Engineer: The target is a nuclear transport factor 2 family protein from Flavobacteriaceae: MKFFASCALLIYTSLCFAQGPAKPISDEILESIKKDVWIPFMEAYDQLDSQKIKSIHTKDIVRQMVDQNKIETGENYLENFGGFLASVKDHGNKLGIAFAILNTAINETEDVAIQTGYYQLSSQNEGDPSLIVRGYGYFNVGLRKENGTWKIWMDSDKHTDISEDDFNNCEIIYKL

The starting nanobody, numbered sequentially rather than by an antibody scheme, is: EVQLVESGGGLVQAGGSLRLSCVASGIDSSDYYMAWYRQPPGNERDWVATIFRWLTLYADSVKGRFTVSRDNAKNTLYLQMNSLEPEDTATYYCWDEFHKIWGQGTLVTVSS

Folding the sequences together gives this model.
Amino acid sequence: MKFFASCALLIYTSLCFAQGPAKPISDEILESIKKDVWIPFMEAYDQLDSQKIKSIHTKDIVRQMVDQNKIETGENYLENFGGFLASVKDHGNKLGIAFAILNTAINETEDVAIQTGYYQLSSQNEGDPSLIVRGYGYFNVGLRKENGTWKIWMDSDKHTDISEDDFNNCEIIYKL
Amino acid sequence: EVQLVESGGGLVQAGGSLRLSCVASGIDSSDYYMAWYRQPPGNERDWVATIFRWLTLYADSVKGRFTVSRDNAKNTLYLQMNSLEPEDTATYYCWDEFHKIWGQGTLVTVSS
């Protein structure tokens, strides 16, 4: 709870420049996004499932490449992402990914959202005793419903130098 | 048209170092899954290293000695090879997974 209080205090101190505190995002919305996007995302890494990783994105996905002022879109991006998982599988390596959700914003009709957070990326080469944490990223994703199912329509991320303790102390952590 | 051109191969004594380059043209290779492979004389092509975004993966035989990196401004993939051994003798190839293309290869010979 101490770190939640620190996060709340940061939000609370920003109230010097803002209206009253925003309403909390419902647990129902958070669980629906987790079910449709984050669980399948983690499963795709665990199973090295190229079709599953592609399926959680919209066809018109926009990938922002932070620090390069570039955008990649659509099926070209998705085929590259799926190809990476297929290659890891072909080489006998393993992957794992976990997520910490820091912030969620949603529109009035509850069909478009933005989430920010951290991810923890792990891999195992043949000969490693287990998955080894390789590092952390900070992500910013746009989400929208397509036929009642949440999907990623915009994605950006970058490497970040947080510690394992910083990640593990986040309020909302998704792990398989 | 997408092309990959490797360079930097040559003859080096055991214990030495080389840096290979793979220049990509016709694509923006930022974030793309790319890899290094090598083909020892008389053998099949073996995976060496992969880069995807900031994640790097290595075959056990080169882990700790080889480093893959990318310079997005130059659209170039690198393989830094240190502590070379005669068993590292091979033609080294750059691979673009999305376009399913190989470069022409660059020969590395490590003498004892």

Analyst: All structures and effects on binding here are computed, not measured.

Engineer: What does F to L at position 52, in the binder's CDR2, do?

Analyst: The variant ranks worse. F52 rests against the target's helical residues F81 and F84, while the smaller leucine reaches only F84. Salt bridges to target K70 and R63 also disappear.

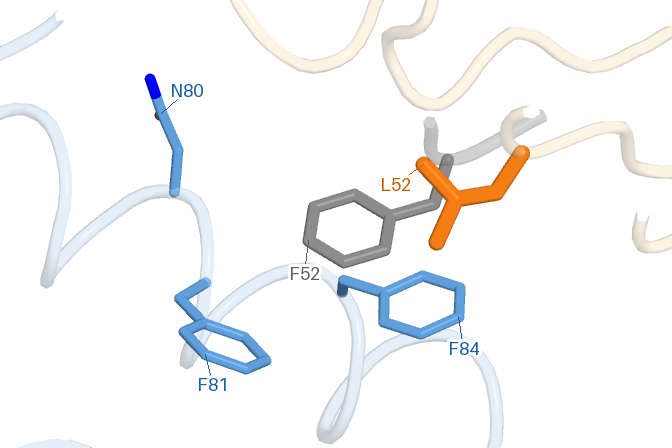
F to L at position 52, with the old side chain gray, the new one orange, and target N80, F81 and F84 blue. Here and below, any dashes link polar atoms that lie close in one sampled model; a bond that most other predictions lack is treated as absent in the text.

Engineer: And Y to W at position 33, in CDR1?

Analyst: The modelled interface improves, and this becomes the parent sequence. Tryptophan gives up a hydrogen bond to target S87 but still lies against F84 and S87, adding packing with N80 and G83. Its larger ring probably covers this helix better.

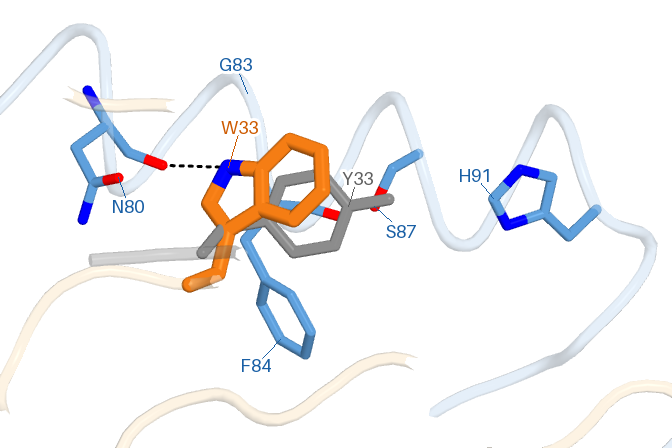
Y to W at position 33, with target N80, G83, F84 and S87.

Engineer: What about D to S at position 31?

Analyst: It is a poorer predicted binder. D31 touches target M65 and forms a salt bridge with R63. Serine instead hydrogen-bonds to K70 and, through its backbone, N80, which apparently does not compensate.

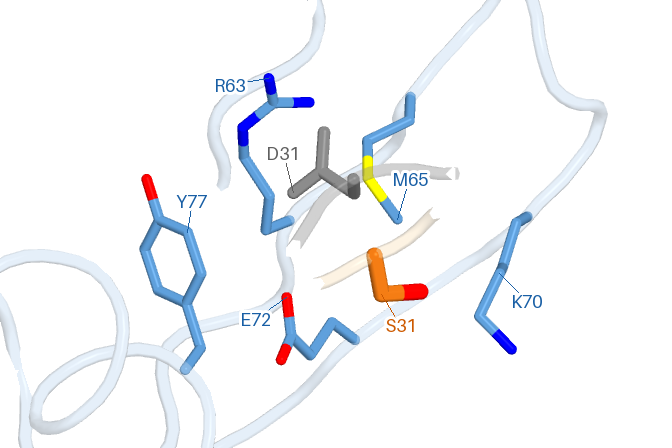
D to S at position 31, with target R63, M65 and K70.

Engineer: How does F to H at position 52 fare?

Analyst: It ranks worse. The smaller, more polar ring keeps target F84 but loses F81, and binder D31 again loses its salt bridge to target R63.

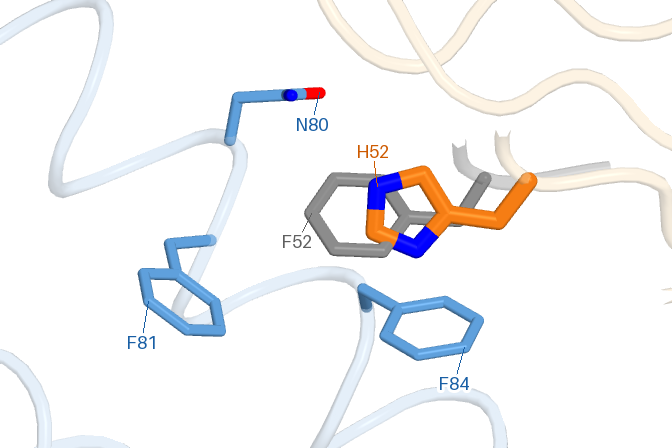
F to H at position 52, with target F81 and F84.

Engineer: And F to L at position 52, now alongside W33?

Analyst: The modelled interface deteriorates sharply. Leucine again misses target F81, and the binder loses the R63 salt bridge plus hydrogen bonds to target Q68 and Y77. The cost may lie partly in these neighbouring contacts.

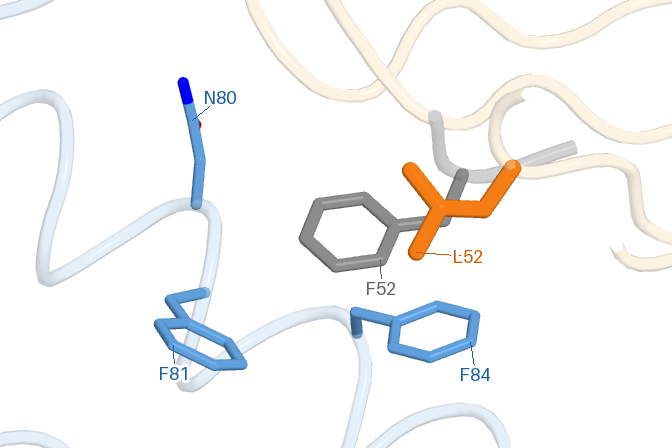
F to L at position 52, with target N80, F81 and F84.

Engineer: What about S to L at position 30, Y to P at position 32 and F to D at position 98 together?

Analyst: The variant ranks better, and all three enter the parent sequence. L30 loses serine's hydrogen bond to target Q68 and only grazes the surface. P32 sits against target M65 and K70, where tyrosine engaged E72 and N80. In CDR3, D98 trades packing with target N76 for a hydrogen bond to N80, though near the like-charged E72. Binder D31 also switches its salt bridge from target R63 to K70. No single substitution can take the credit.

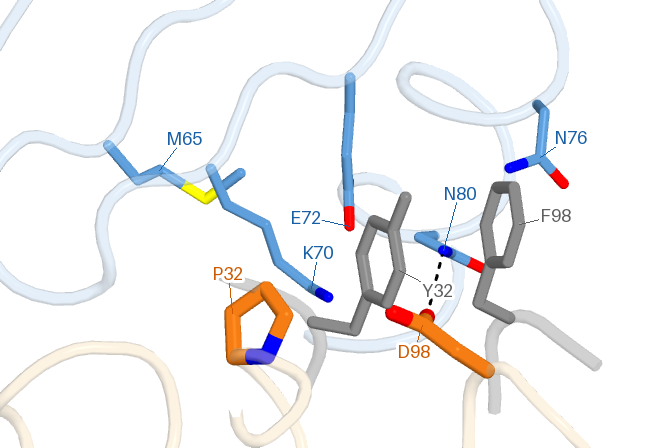
Y to P at position 32 and F to D at position 98, with target M65, K70, E72, N76 and N80.

Engineer: What happens with E to G at position 97, in CDR3?

Analyst: This is a better predicted binder, so G97 joins the parent sequence. Glutamate has no stable partner and glycine only brushes target N80, so direct contacts explain little. Removing an unpaired charge or freeing the backbone may help the loops settle; binder P32 now also reaches target E72.

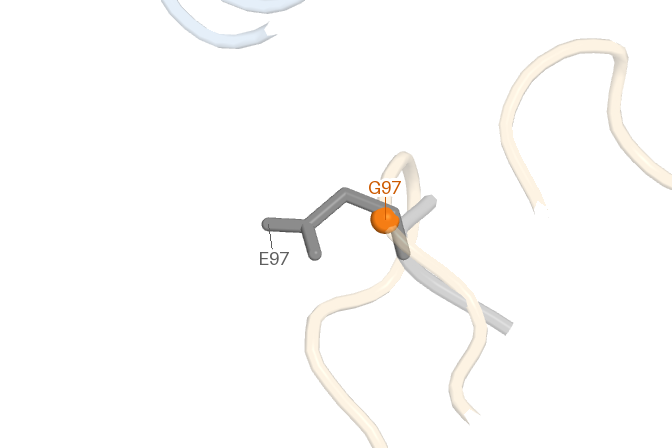
E to G at position 97, with no target residue close enough to draw.

Engineer: And W to Y at position 54, in CDR2?

Analyst: It ranks worse. W54 spreads across the target's strand residues Y119, L121, R134, G135, Y136 and H159, and hydrogen-bonds to Y119. Tyrosine keeps only L121, G135 and H159, suggesting that one ring cannot fill the site.

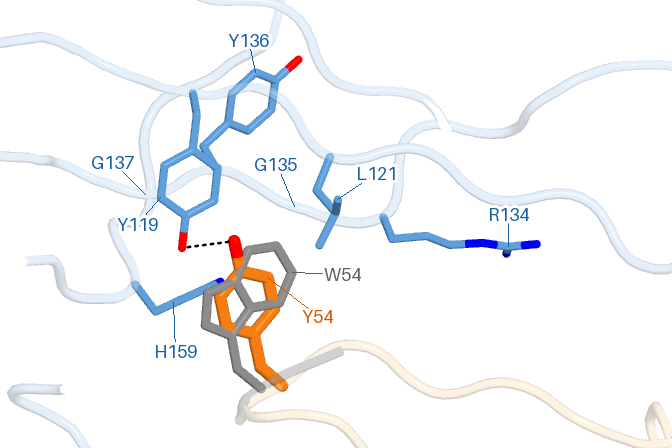
W to Y at position 54, with target Y119, L121, R134, Y136 and H159.

Engineer: What does D to P at position 98 do?

Analyst: The ranking is about the same, so D98 stays. Proline still touches target N80, shedding both the hydrogen bond to it and the negative charge near E72. Those effects may cancel.

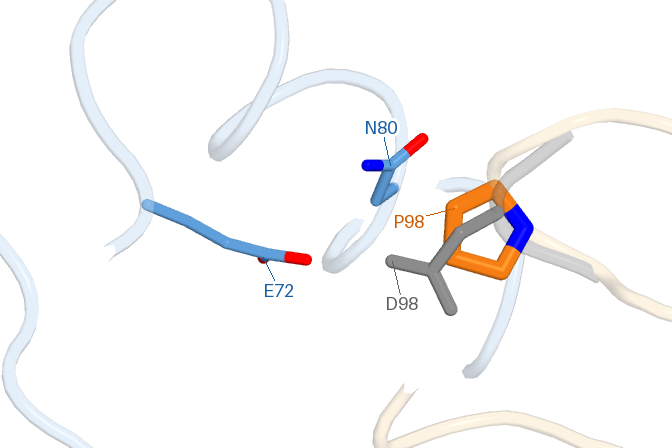
D to P at position 98, with target E72 and N80.

Engineer: How about R to I at position 53, in CDR2?

Analyst: The modelled interface holds level, and R53 is retained. Both side chains lean on target M65. Removing the positive charge beside target R63 brings no evident gain, so that repulsion seems minor.

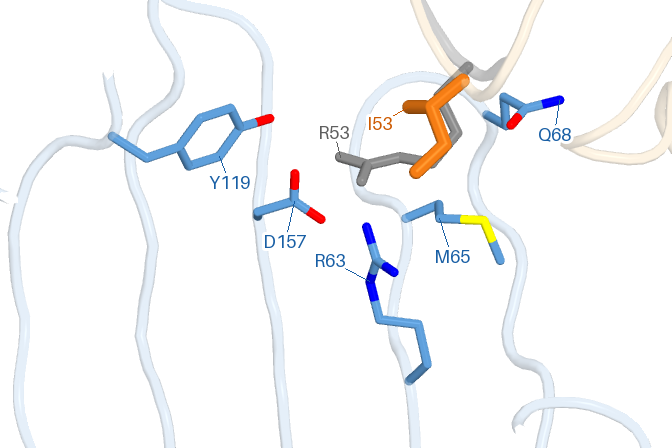
R to I at position 53, with target R63 and M65.

Engineer: And S to G at position 29, in CDR1?

Analyst: It ranks much like the parent sequence, which stands. Glycine loses the side-chain hydrogen bond to target K70 but keeps the backbone one, so the hydroxyl appears dispensable.

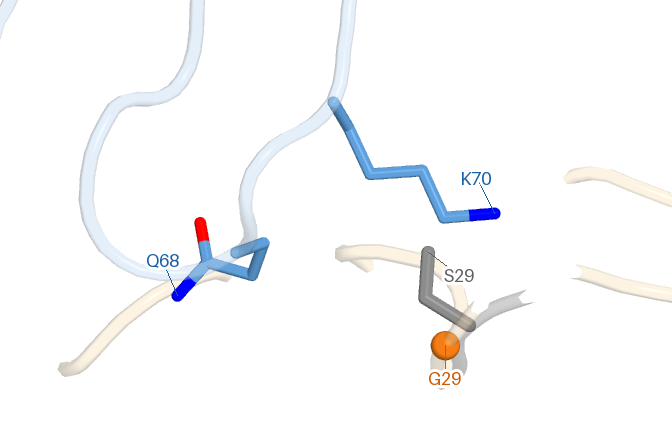
S to G at position 29, with target Q68 and K70.

Engineer: What about combining W to D at position 54, L to I at position 57 and Y to Q at position 58?

Analyst: That is a far poorer predicted binder. D54 replaces tryptophan's broad packing with a hydrogen bond to target H159. I57 shifts from target F84 to V88 and N93, and Q58 loses the backbone hydrogen bond to N125. Losing the large ring plausibly matters, given the tyrosine result, but the three effects cannot be separated.

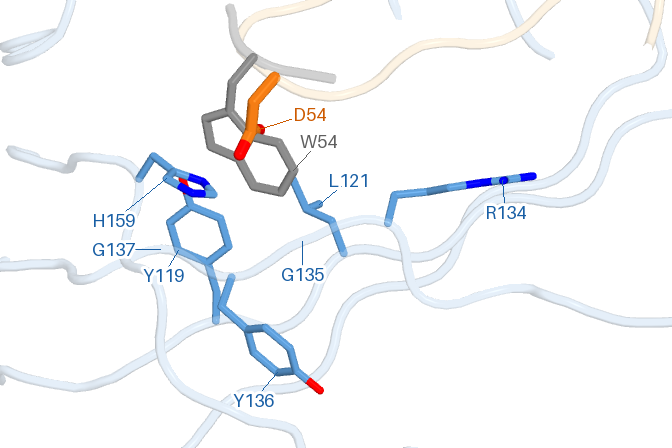
W to D at position 54, with target Y119, L121, R134, Y136 and H159.

Engineer: How does F to M at position 52 fare?

Analyst: It ranks about the same and is not carried forward. Flexible, hydrophobic methionine keeps target F84 and loses F81, so losing F81 cannot alone explain the leucine and histidine results. A new salt bridge from binder R53 to target D67 may compensate, and the parent sequence now differs too.

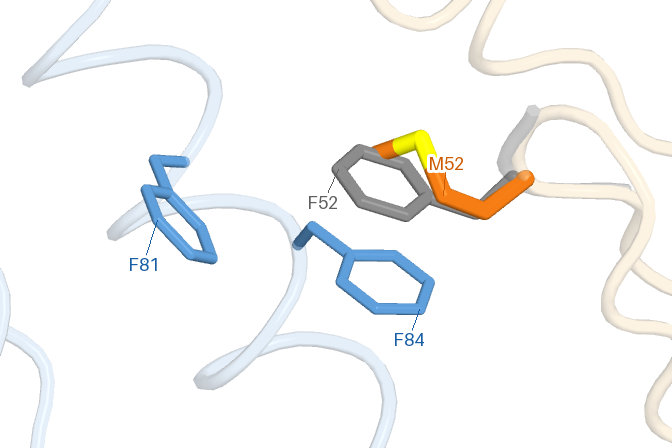
F to M at position 52, with target F81 and F84.

Engineer: And D to N at position 98?

Analyst: Predicted binding is essentially unchanged, and D98 remains. The neutral amide hydrogen-bonds to target E72 instead of N80, while still touching N80. As with proline, removing the charge brings no clear benefit.

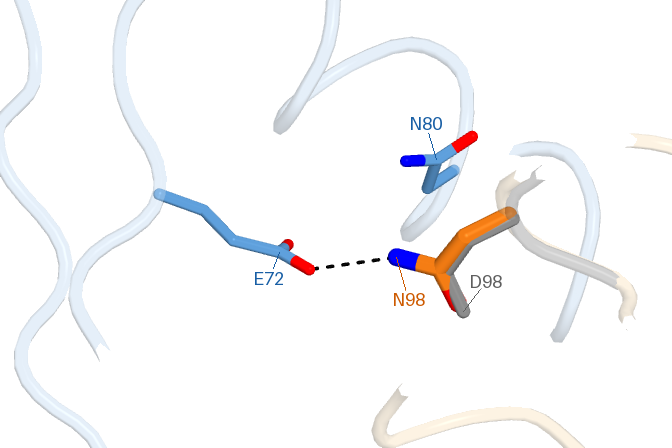
D to N at position 98, with target E72 and N80.

Engineer: What does F to Y at position 52 do?

Analyst: The variant ranks about level, leaving F52 in place. Like methionine, tyrosine holds target F84 without F81, while binder R53 pairs with target D67, possibly offsetting the loss.

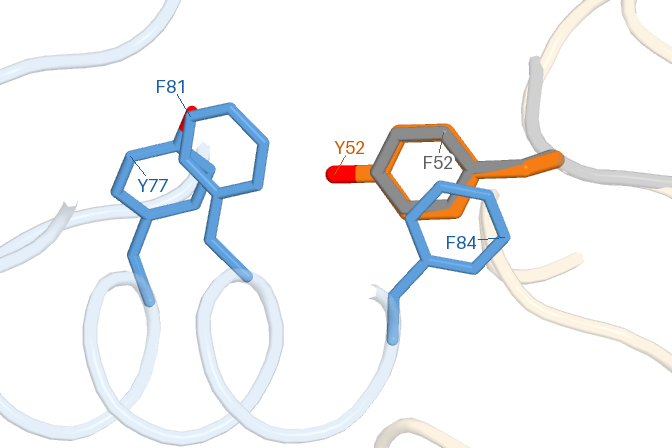
F to Y at position 52, with target Y77, F81 and F84.

Engineer: What about Y to D at position 58, in CDR2?

Analyst: The modelled interface neither improves nor deteriorates appreciably, so Y58 stays. Aspartate keeps the backbone hydrogen bond to target N125 and adds one from its side chain. The ring seems unnecessary for this backbone contact.

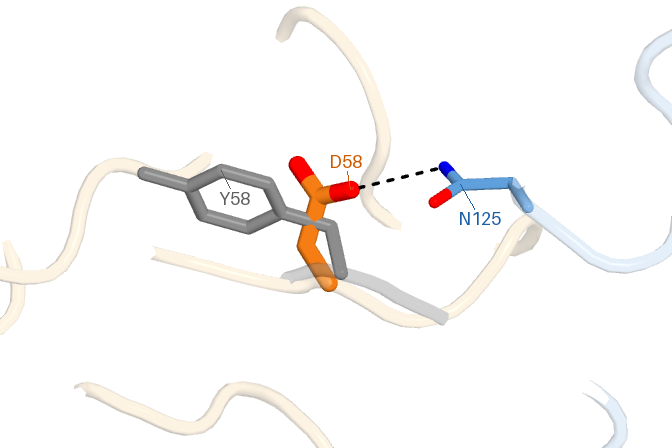
Y to D at position 58, with target N125.

Engineer: And L to R at position 57?

Analyst: It ranks far worse. Leucine rests on target F84, whereas arginine moves to V88 and hydrogen-bonds to H91 and N93. In the binder's framework, Y37 loses its bond to target H91 and W47 its contact with N93. The Y37 bond also vanishes in variants that rank level, so the likelier cause is putting a charge in place of hydrophobic packing.

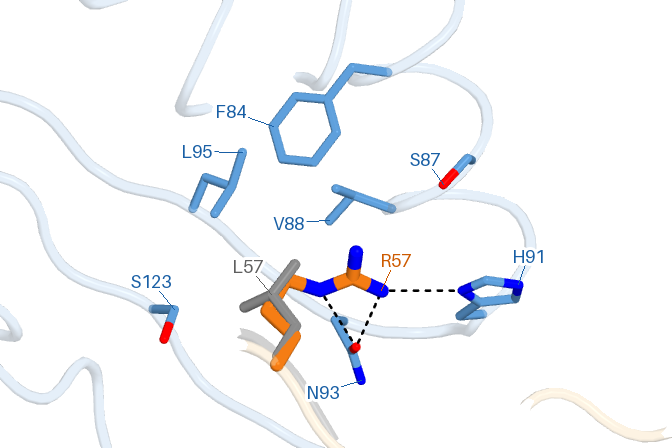
L to R at position 57, with target F84, V88, H91 and N93.

Engineer: Which design is best overall?

Analyst: The one carrying L30, P32, W33, G97 and D98. It ranks far better than the start, with a confidently predicted interface: EVQLVESGGGLVQAGGSLRLSCVASGIDSLDPWMAWYRQPPGNERDWVATIFRWLTLYADSVKGRFTVSRDNAKNTLYLQMNSLEPEDTATYYCWDGDHKIWGQGTLVTVSS

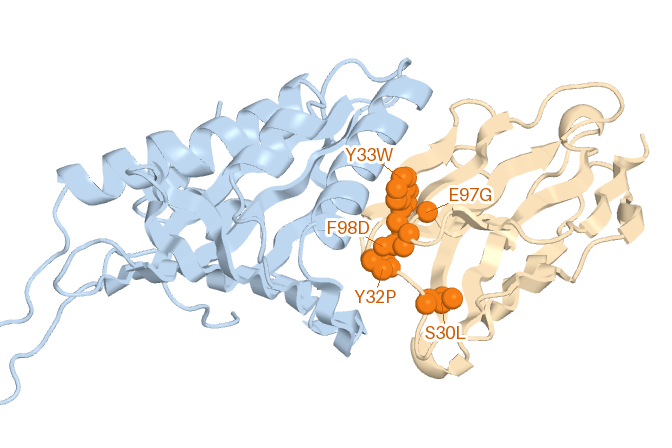
The final complex, with the target pale blue, the binder pale orange and side chains that differ from the start as orange spheres.

Engineer: What does this target want from a binder?

Analyst: The predictions favor hydrophobic cover around the target's F84: tryptophan at binder position 33, leucine at 57 and phenylalanine at 52, where methionine or tyrosine is also tolerated in the final design. They favor tryptophan at 54, spanning the target's strands and hydrogen-bonding to Y119.

Around that core, the best model engages target K70 through binder S29, D31 and P32, and has glycine at 97 rather than an unpaired glutamate. Binder positions 29, 53, 58 and 98 accept the single substitutions tried, each preserving a backbone bond or packing contact.

The predictions disfavor a smaller side chain at 54, arginine at 57 and, at least in the earlier parent sequences, leucine or histidine at 52 and serine at 31. At the core, new hydrogen bonds do not appear to repay lost hydrophobic packing.